# Changing a minibinder against a DtxR family repressor

A tyrosine on one of the target's helices stands in the middle of this binding site, where both helices of a 64-residue minibinder reach its ring. The target is an iron (metal) dependent repressor of the DtxR family, from Bacillota.

Target sequence: MTRSEQMKSIYRTFEDYLEAILIIKERQGYVRSTDVASQLGVSQPSVSYSVKRLMKRGFLTRDQNNMLILTDEGSEIARRTYDRHKQLEKIFISIGVDPETAREDACNVEHDLSEKTFQLLCRHFS

Starting binder sequence: PPQDHLSPFARATDRLHTLIARGAASSDPRDQRAGREARRLLAIYTRLADEAEELFDRYLRGEQ

Folding the sequences together gives this model.
């Protein structure tokens, strides 16, 4: 894996974790590390590993009950990632893609799509 | 499944963590050995991730 591909892979990992934390928070009001593991389909040690790195970068913190809390910067990334996923998913469904495939394809495409292309797609299908 | 859409980095490190946990919980010497080797590989991945994150921080935050 090249340095550029490694950076993209790590950044994608951060976005996926932050989005997952956002989704869980909106669903149930609090976020435990076990919830993140279930949401992403990864082991508890993997969650601990990524959470530590997200906290180091200032995207995530813990409250007094040890629940995961998005910082302002982390929330911005999470919200942007979630919104892009949902908009692409809706576009794919509107052209006849089944919901599960649409969700999967939106996740795969979102990270590689330029902002300009994304905005034009949204306008076309609005 | 959600794991099929994980980044290559997240997939690799998750697999290593799984082997480490299995080795710690198992009495099978083969599992224990695999867990030890996975721990060594995870240390290498962690060092590379630290370097990539430092480069990312300098590049993006240095432009703010």
């Amino acid at each position: 894996m090249t340095r550029s591909e490694q950076m993209k892979s790590i950044y994608r990992t951060f976005e996926d974790y932050l989005e997952a934390i956002l989704i869980i928070k909106e669903r149930q009001g609090y976020v435990r590390s076990t919830d993140v593991a279930s949401q992403l389909g990864v082991s508890q040690p993997s969650v601990s590993y990524s959470v530590k790195r997200l906290m180091k970068r200032g995207f995530l913190t813990r409250d007094q009950n040890n629940m995961l809390i998005l910082t302002d910067e982390g929330s911005e990334i999470a919200r942007r990632t979630y919104d892009r996923h949902k908009q692409l998913e809706k576009i794919f469904i509107s052209i006849g893609v089944d919901p599960e495939t649409a969700r999967e394809d939106a996740c795969n495409v979102e990270h590689d799509l330029s902002e300009k292309t994304f905005q034009l797609l949204c306008r076309h299908f609005s | 499944p959600p794991q099929d859409h994980l980044s290559p980095f997240a997939r690799a490190t998750d697999r290593l963590h799984t082997l480490i946990a299995r080795g710690a919980a198992s009495s099978d010497p083969r599992d224990q050995r695999a867990g030890r080797e996975a721990r060594r590989l995870l240390a290498i991945y962690t060092r590379l991730a630290d370097e990539a994150e430092e480069l990312f921080d300098r590049y993006l935050r240095g432009e703010q």

All structures and binding effects here are computed by a model, and none is measured. Each round makes one change to the best design so far.

## Round 1: T13I

T13, on the binder's first helix, only grazes target S46 and Y49. Does T13I do anything to predicted binding?

Prediction: Yes, it strengthens it greatly, and the change is kept. I13 rests against target Y49, plausibly because a nonpolar side chain suits the ring. Contacts also shift elsewhere, with binder L60 reaching target F14 and F59, so the gain may not be purely local.

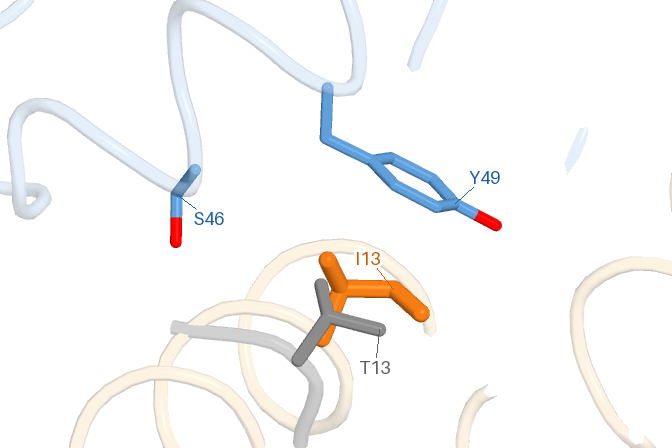
T13I beside target S46 and Y49, with the old side chain gray, the new one orange and target residues blue. In every panel, a dashed line is a polar contact in that particular model; a bond that most other predictions lack is treated as absent in the text.

## Round 2: A24E

Binder A24, on the first helix, has no stable contact with the target. Is the A24E variant predicted to be the better binder?

Prediction: No, it is far worse, and alanine stays. The model cannot place the variant reliably, and the contacts do not explain why.

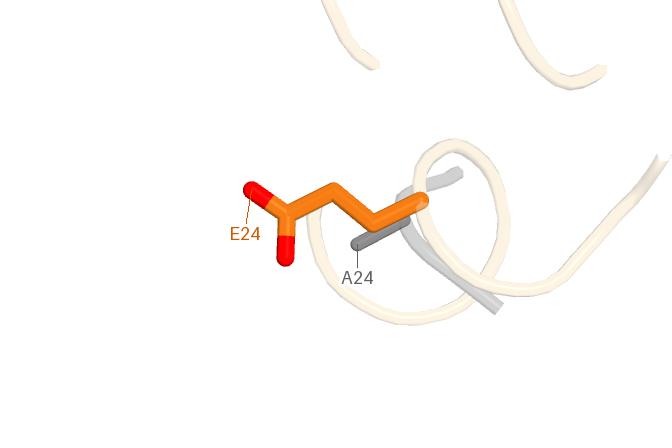
A24E laid onto the earlier design's pose, with no target residue near enough to draw.

## Round 3: Q64I

Q64, the binder's last residue, makes no lasting target contact. Does Q64I hurt modelled binding?

Prediction: Yes, it hurts, and glutamine stays. I64 finds no partner either, while binder L60 leaves target Y11 and F14. The cost may come from this rearrangement nearby.

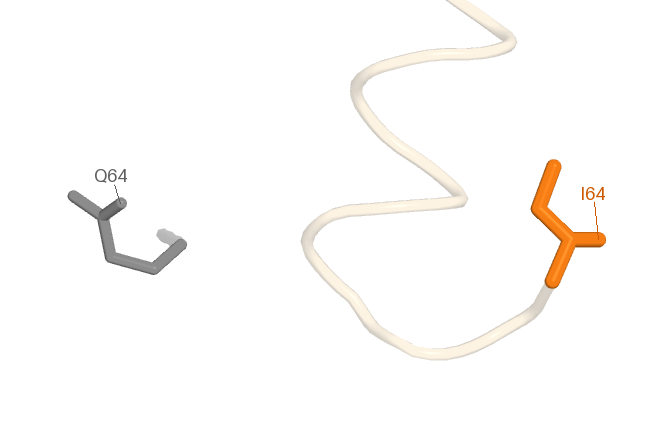
Q64I, with the old binder laid onto the new pose and no target residue near enough to draw.

## Round 4: D14L

D14, on the binder's first helix, lies against target V42 and hydrogen-bonds to S46 and to both the backbone and side chain of S43. Is computed affinity lower or higher after D14L?

Prediction: Much lower, so aspartate stays. No dependable bound arrangement emerges. Leucine's side chain cannot form hydrogen bonds, which probably removes a polar anchor.

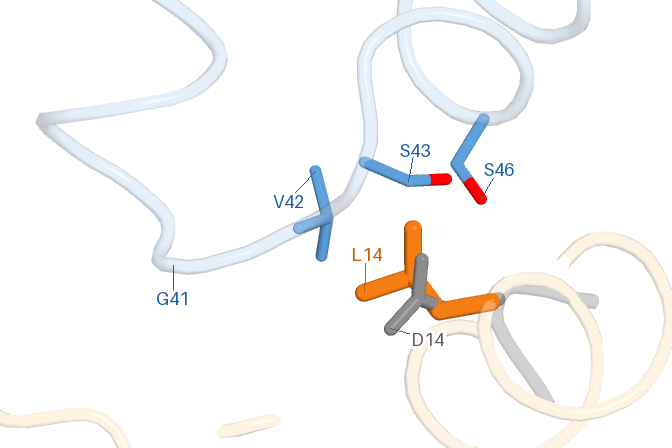
D14L laid onto the earlier design's pose, beside target G41, V42, S43 and S46.

## Round 5: T18R

Binder T18, one helical turn beyond D14, has no steady partner on the target. Is the T18R variant expected to bind worse than the best design so far?

Prediction: No, it is better, and it is carried forward. R18 lies against target S43, suggesting that the longer side chain spans a gap threonine cannot.

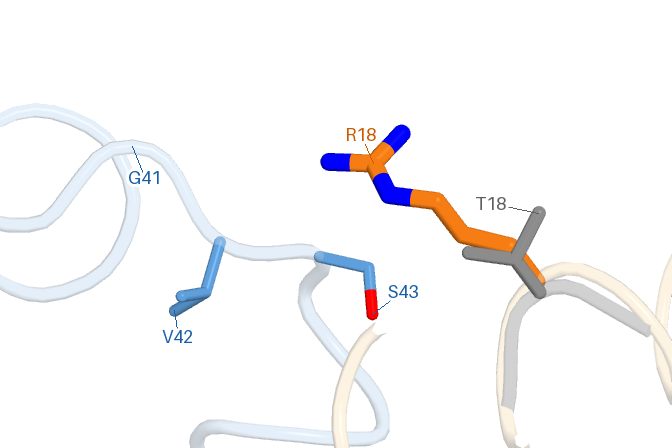
T18R beside target G41, V42 and S43.

## Round 6: Q64I

With R18 in place, binder Q64 still has no regular target contact. Would the Q64I variant be expected to bind more weakly than the best design so far, or more strongly?

Prediction: More weakly, most likely, so it is set aside. I64 remains unengaged, and binder R61 loses its contacts with target R57 and F59, which may account for the decline.

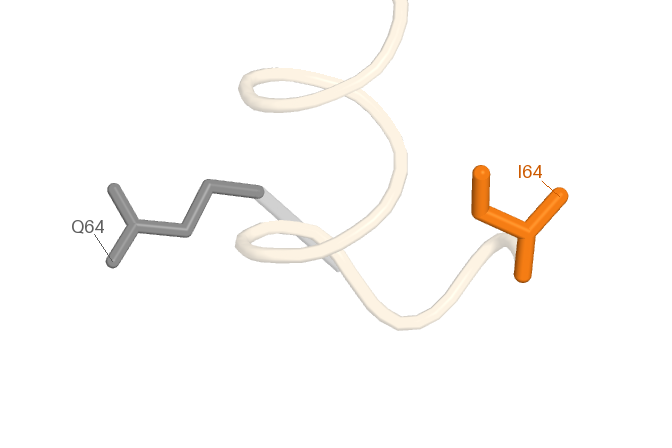
Q64I, with the old binder overlaid on the new pose and no target residue within drawing range.

## Round 7: S7W

S7, just before the binder's first helix, hydrogen-bonds to target T13 and the backbone of target S9, while its own backbone bonds to target D16. Does S7W affect predicted binding at all?

Prediction: Yes, it weakens it sharply, and serine stays. The variant has no convincing placement. Tryptophan is probably too bulky here, and it lacks serine's hydroxyl.

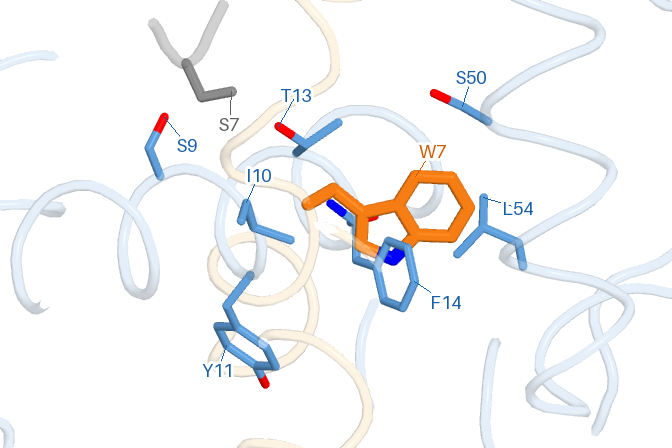
S7W laid onto the earlier design's pose, among target residues including S9, I10, T13 and F14.

## Round 8: L55D

L55, on the binder's second helix, has no consistent target contact at this stage. Is the L55D variant predicted to be the better binder?

Prediction: Yes, it is better, and the change is kept. D55 only brushes target M7 and Y11, but binder A52 now touches Y11 and hydrogen-bonds to it through its backbone. The benefit may be indirect, with the helix settling differently against that tyrosine.

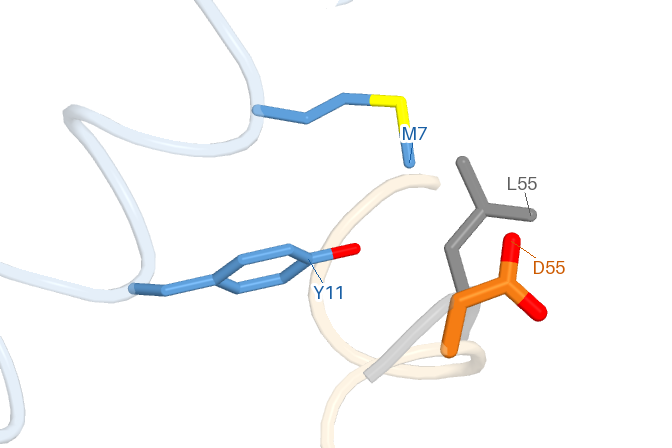
L55D beside target M7 and Y11.

## Round 9: T46D

T46, on the binder's second helix, hydrogen-bonds to target Y49. Does T46D hurt computed binding?

Prediction: Yes, it hurts, so threonine stays. D46 keeps the bond and adds a salt bridge to target R53, but binder H17 loses contact with target S46, and binder A49 with target I10. Such losses may outweigh the new charge pair.

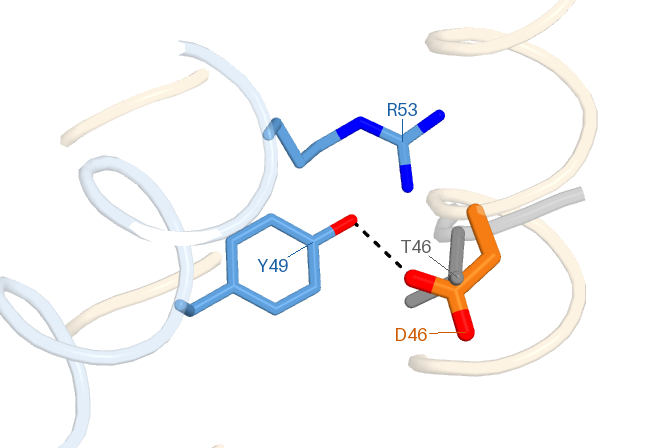
T46D beside target Y49 and R53.

## Round 10: F9Y

F9, early in the binder's first helix, nestles among target S9, I10, T13 and Y49. Is predicted affinity lower or higher after F9Y?

Prediction: Far lower, and phenylalanine stays. The model finds no trustworthy pose. Tyrosine adds only a hydroxyl, so this niche probably lacks either room or a polar partner for it.

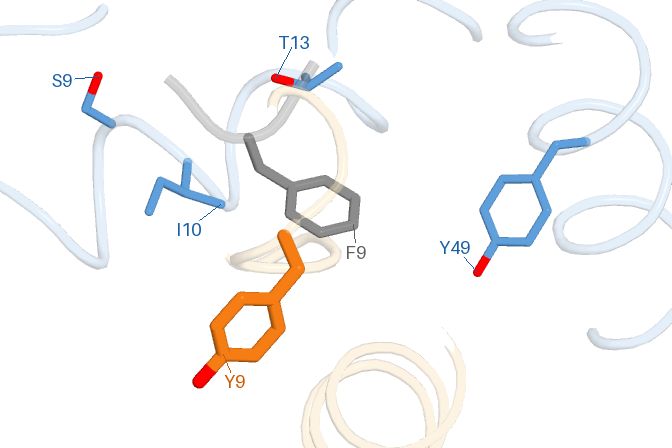
F9Y among target S9, I10, T13 and Y49.

## Round 11: I13T

Binder I13 rests on target Y49, and I13T restores the starting residue. Is this variant modelled as a worse binder than the best design so far?

Prediction: No, they are comparable, and isoleucine stays. Threonine gives up the ring contact and just skims target S46. Given round 1, isoleucine's advantage seems to depend on context, and binder R18 and D55 may now compensate for its absence.

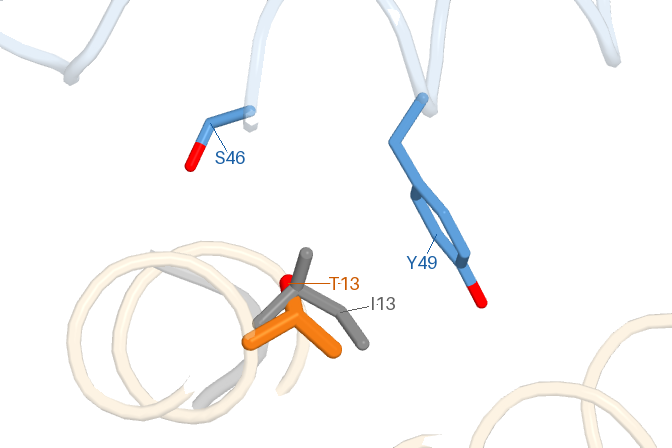
I13T beside target S46 and Y49.

## Round 12: Q64I

Binder Q64 still lacks a target partner, but the design now includes D55. Would Q64I make predicted binding weaker or stronger?

Prediction: Stronger, most likely, and it is carried forward. This time I64 lies against target Y11. Only L55D separates this design from the round 6 variant, so that change plausibly brings the ring within reach of a nonpolar tail.

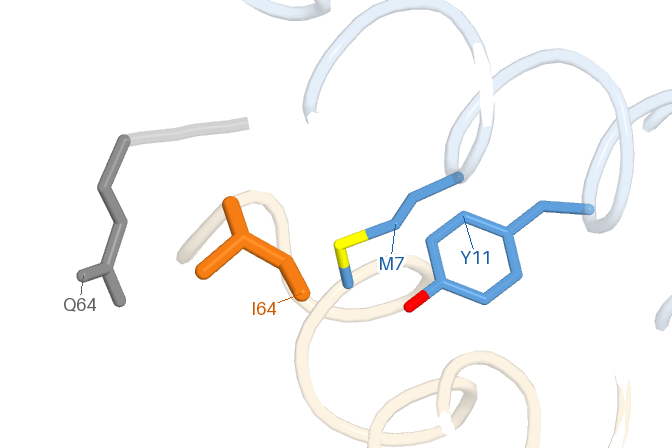
Q64I beside target M7 and Y11, with the old binder laid onto the new pose.

## Round 13: E51Q

E51, on the binder's second helix, forms a salt bridge with target R3. Does E51Q do anything to modelled binding?

Prediction: Not really, it is neutral, and glutamate stays. Q51 hydrogen-bonds to the same arginine, so the charge appears dispensable.

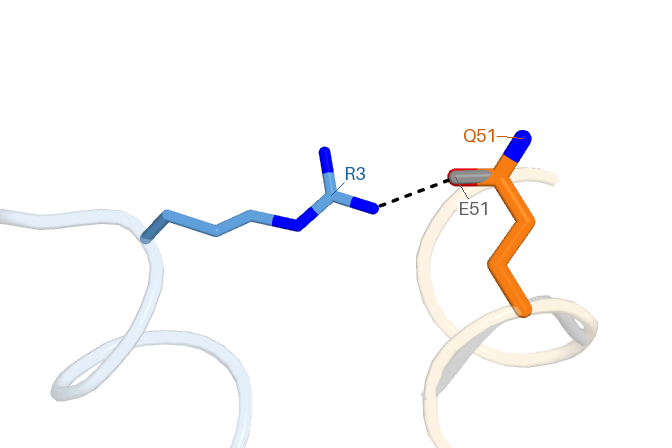
E51Q beside target R3.

## Round 14: E51D

E51D shortens the binder side chain that pairs with target R3 while keeping its charge. Is this variant predicted to be the better binder?

Prediction: No, it is comparable, and glutamate again stays. D51 has no lasting target contact, which suggests that the link to R3 contributes little.

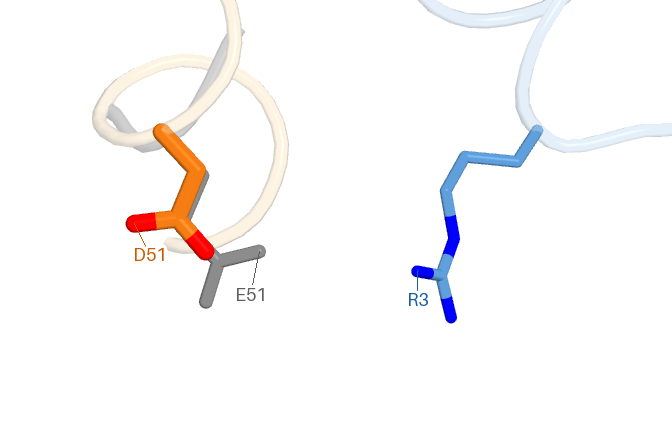
E51D beside target R3.

## Round 15: Y59E

Y59, late in the binder's second helix, lies against target Y11 and E15 and hydrogen-bonds to the latter. Does Y59E hurt predicted binding?

Prediction: Yes, badly, so tyrosine stays. E59 holds neither partner, and binder A52 also loses target Y11. Removing the ring and placing a negative charge near target E15 probably both contribute.

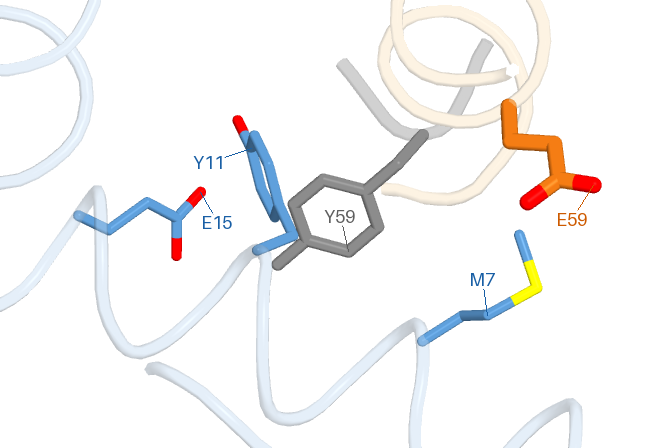
Y59E beside target M7, Y11 and E15.

## Round 16: I13R

Binder I13 sits against target Y49. Is computed affinity lower or higher after I13R?

Prediction: Much lower, and isoleucine stays. R13 still touches target Y49, but binder F9 and H17 no longer do. A long, charged side chain may disturb its neighbors around the ring in a way that compact isoleucine and threonine do not.

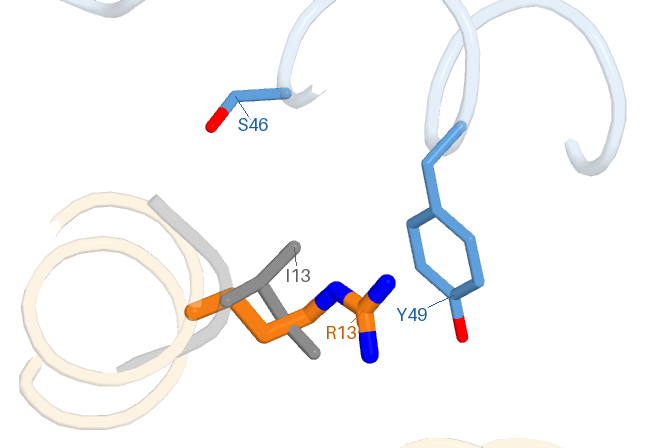
I13R beside target S46 and Y49.

## Round 17: D14I

Binder D14 still touches target V42 and hydrogen-bonds to S43 and S46. Is the D14I variant expected to bind worse than the best design so far?

Prediction: Yes, worse, so aspartate stays. I14 keeps only the contact with target V42. As with leucine, a nonpolar side chain apparently cannot make up for the bonds to the serines.

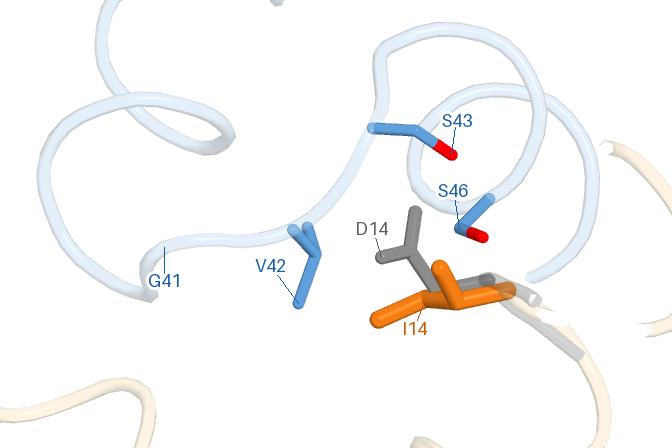
D14I beside target G41, V42, S43 and S46.

## Round 18: L60E

L60, near the end of the binder's second helix, leans on target I77, and its backbone hydrogen-bonds to target R80. Would L60E make modelled binding weaker or stronger?

Prediction: Far weaker, most likely, and leucine stays. The variant cannot be positioned with confidence. Although the arginine is close, glutamate is probably a poor match for the nonpolar surface of I77.

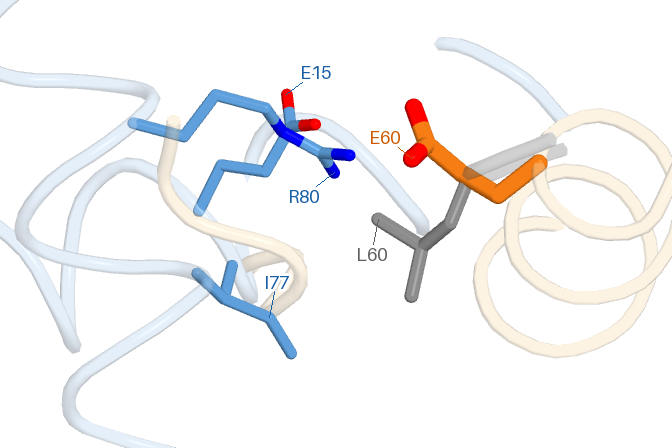
L60E laid onto the earlier design's pose, beside target E15, I77 and R80.

## Round 19: P2L

P2, in the binder's opening loop, rests on target L40. Does P2L do anything to predicted binding?

Prediction: Not really, it is neutral, and proline stays. L2 makes only glancing contact with target Q39 and L40, suggesting that a close fit at this edge matters little.

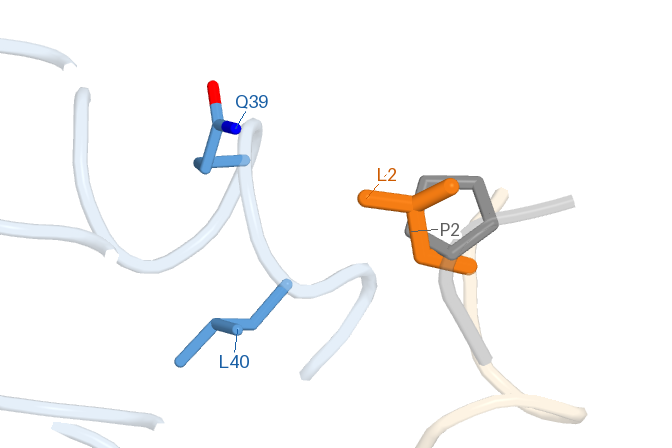
P2L beside target Q39 and L40.

## What this target wants from a binder

The best design overall is the round 12 variant, which carries T13I, T18R, L55D and Q64I. It is predicted to bind far better than the start, with a confidently modelled interface.

Final binder sequence: PPQDHLSPFARAIDRLHRLIARGAASSDPRDQRAGREARRLLAIYTRLADEAEEDFDRYLRGEI

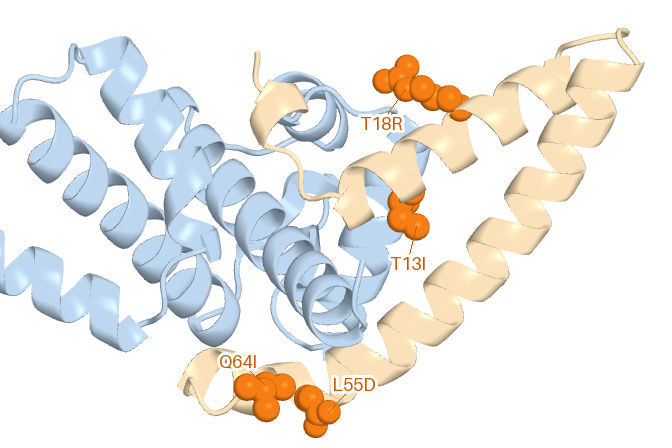
The whole final complex, with the target pale blue, the binder pale orange and side chains that differ from the start as orange spheres.

In and just before the binder's first helix, the predictions favor small polar anchors: S7 for target S9 and T13, and D14 for target S43 and S46. Around target Y49, they favor phenylalanine at binder position 9, a compact residue such as isoleucine at 13, and threonine at 46. Arginine at 18 extends the interface to target S43.

Toward the binder's other end, they favor tyrosine at 59 against target Y11 and E15, leucine at 60 against target I77, and aspartate at 55. Isoleucine at 64 helps only in the design that already has D55. Binder positions 2 and 51 tolerate the alternatives tried.

The predictions argue against extra bulk at binder positions 7 and 9, arginine at 13, nonpolar replacements at 14, and acidic residues at 24, 46, 59 and 60, even where a new salt bridge forms.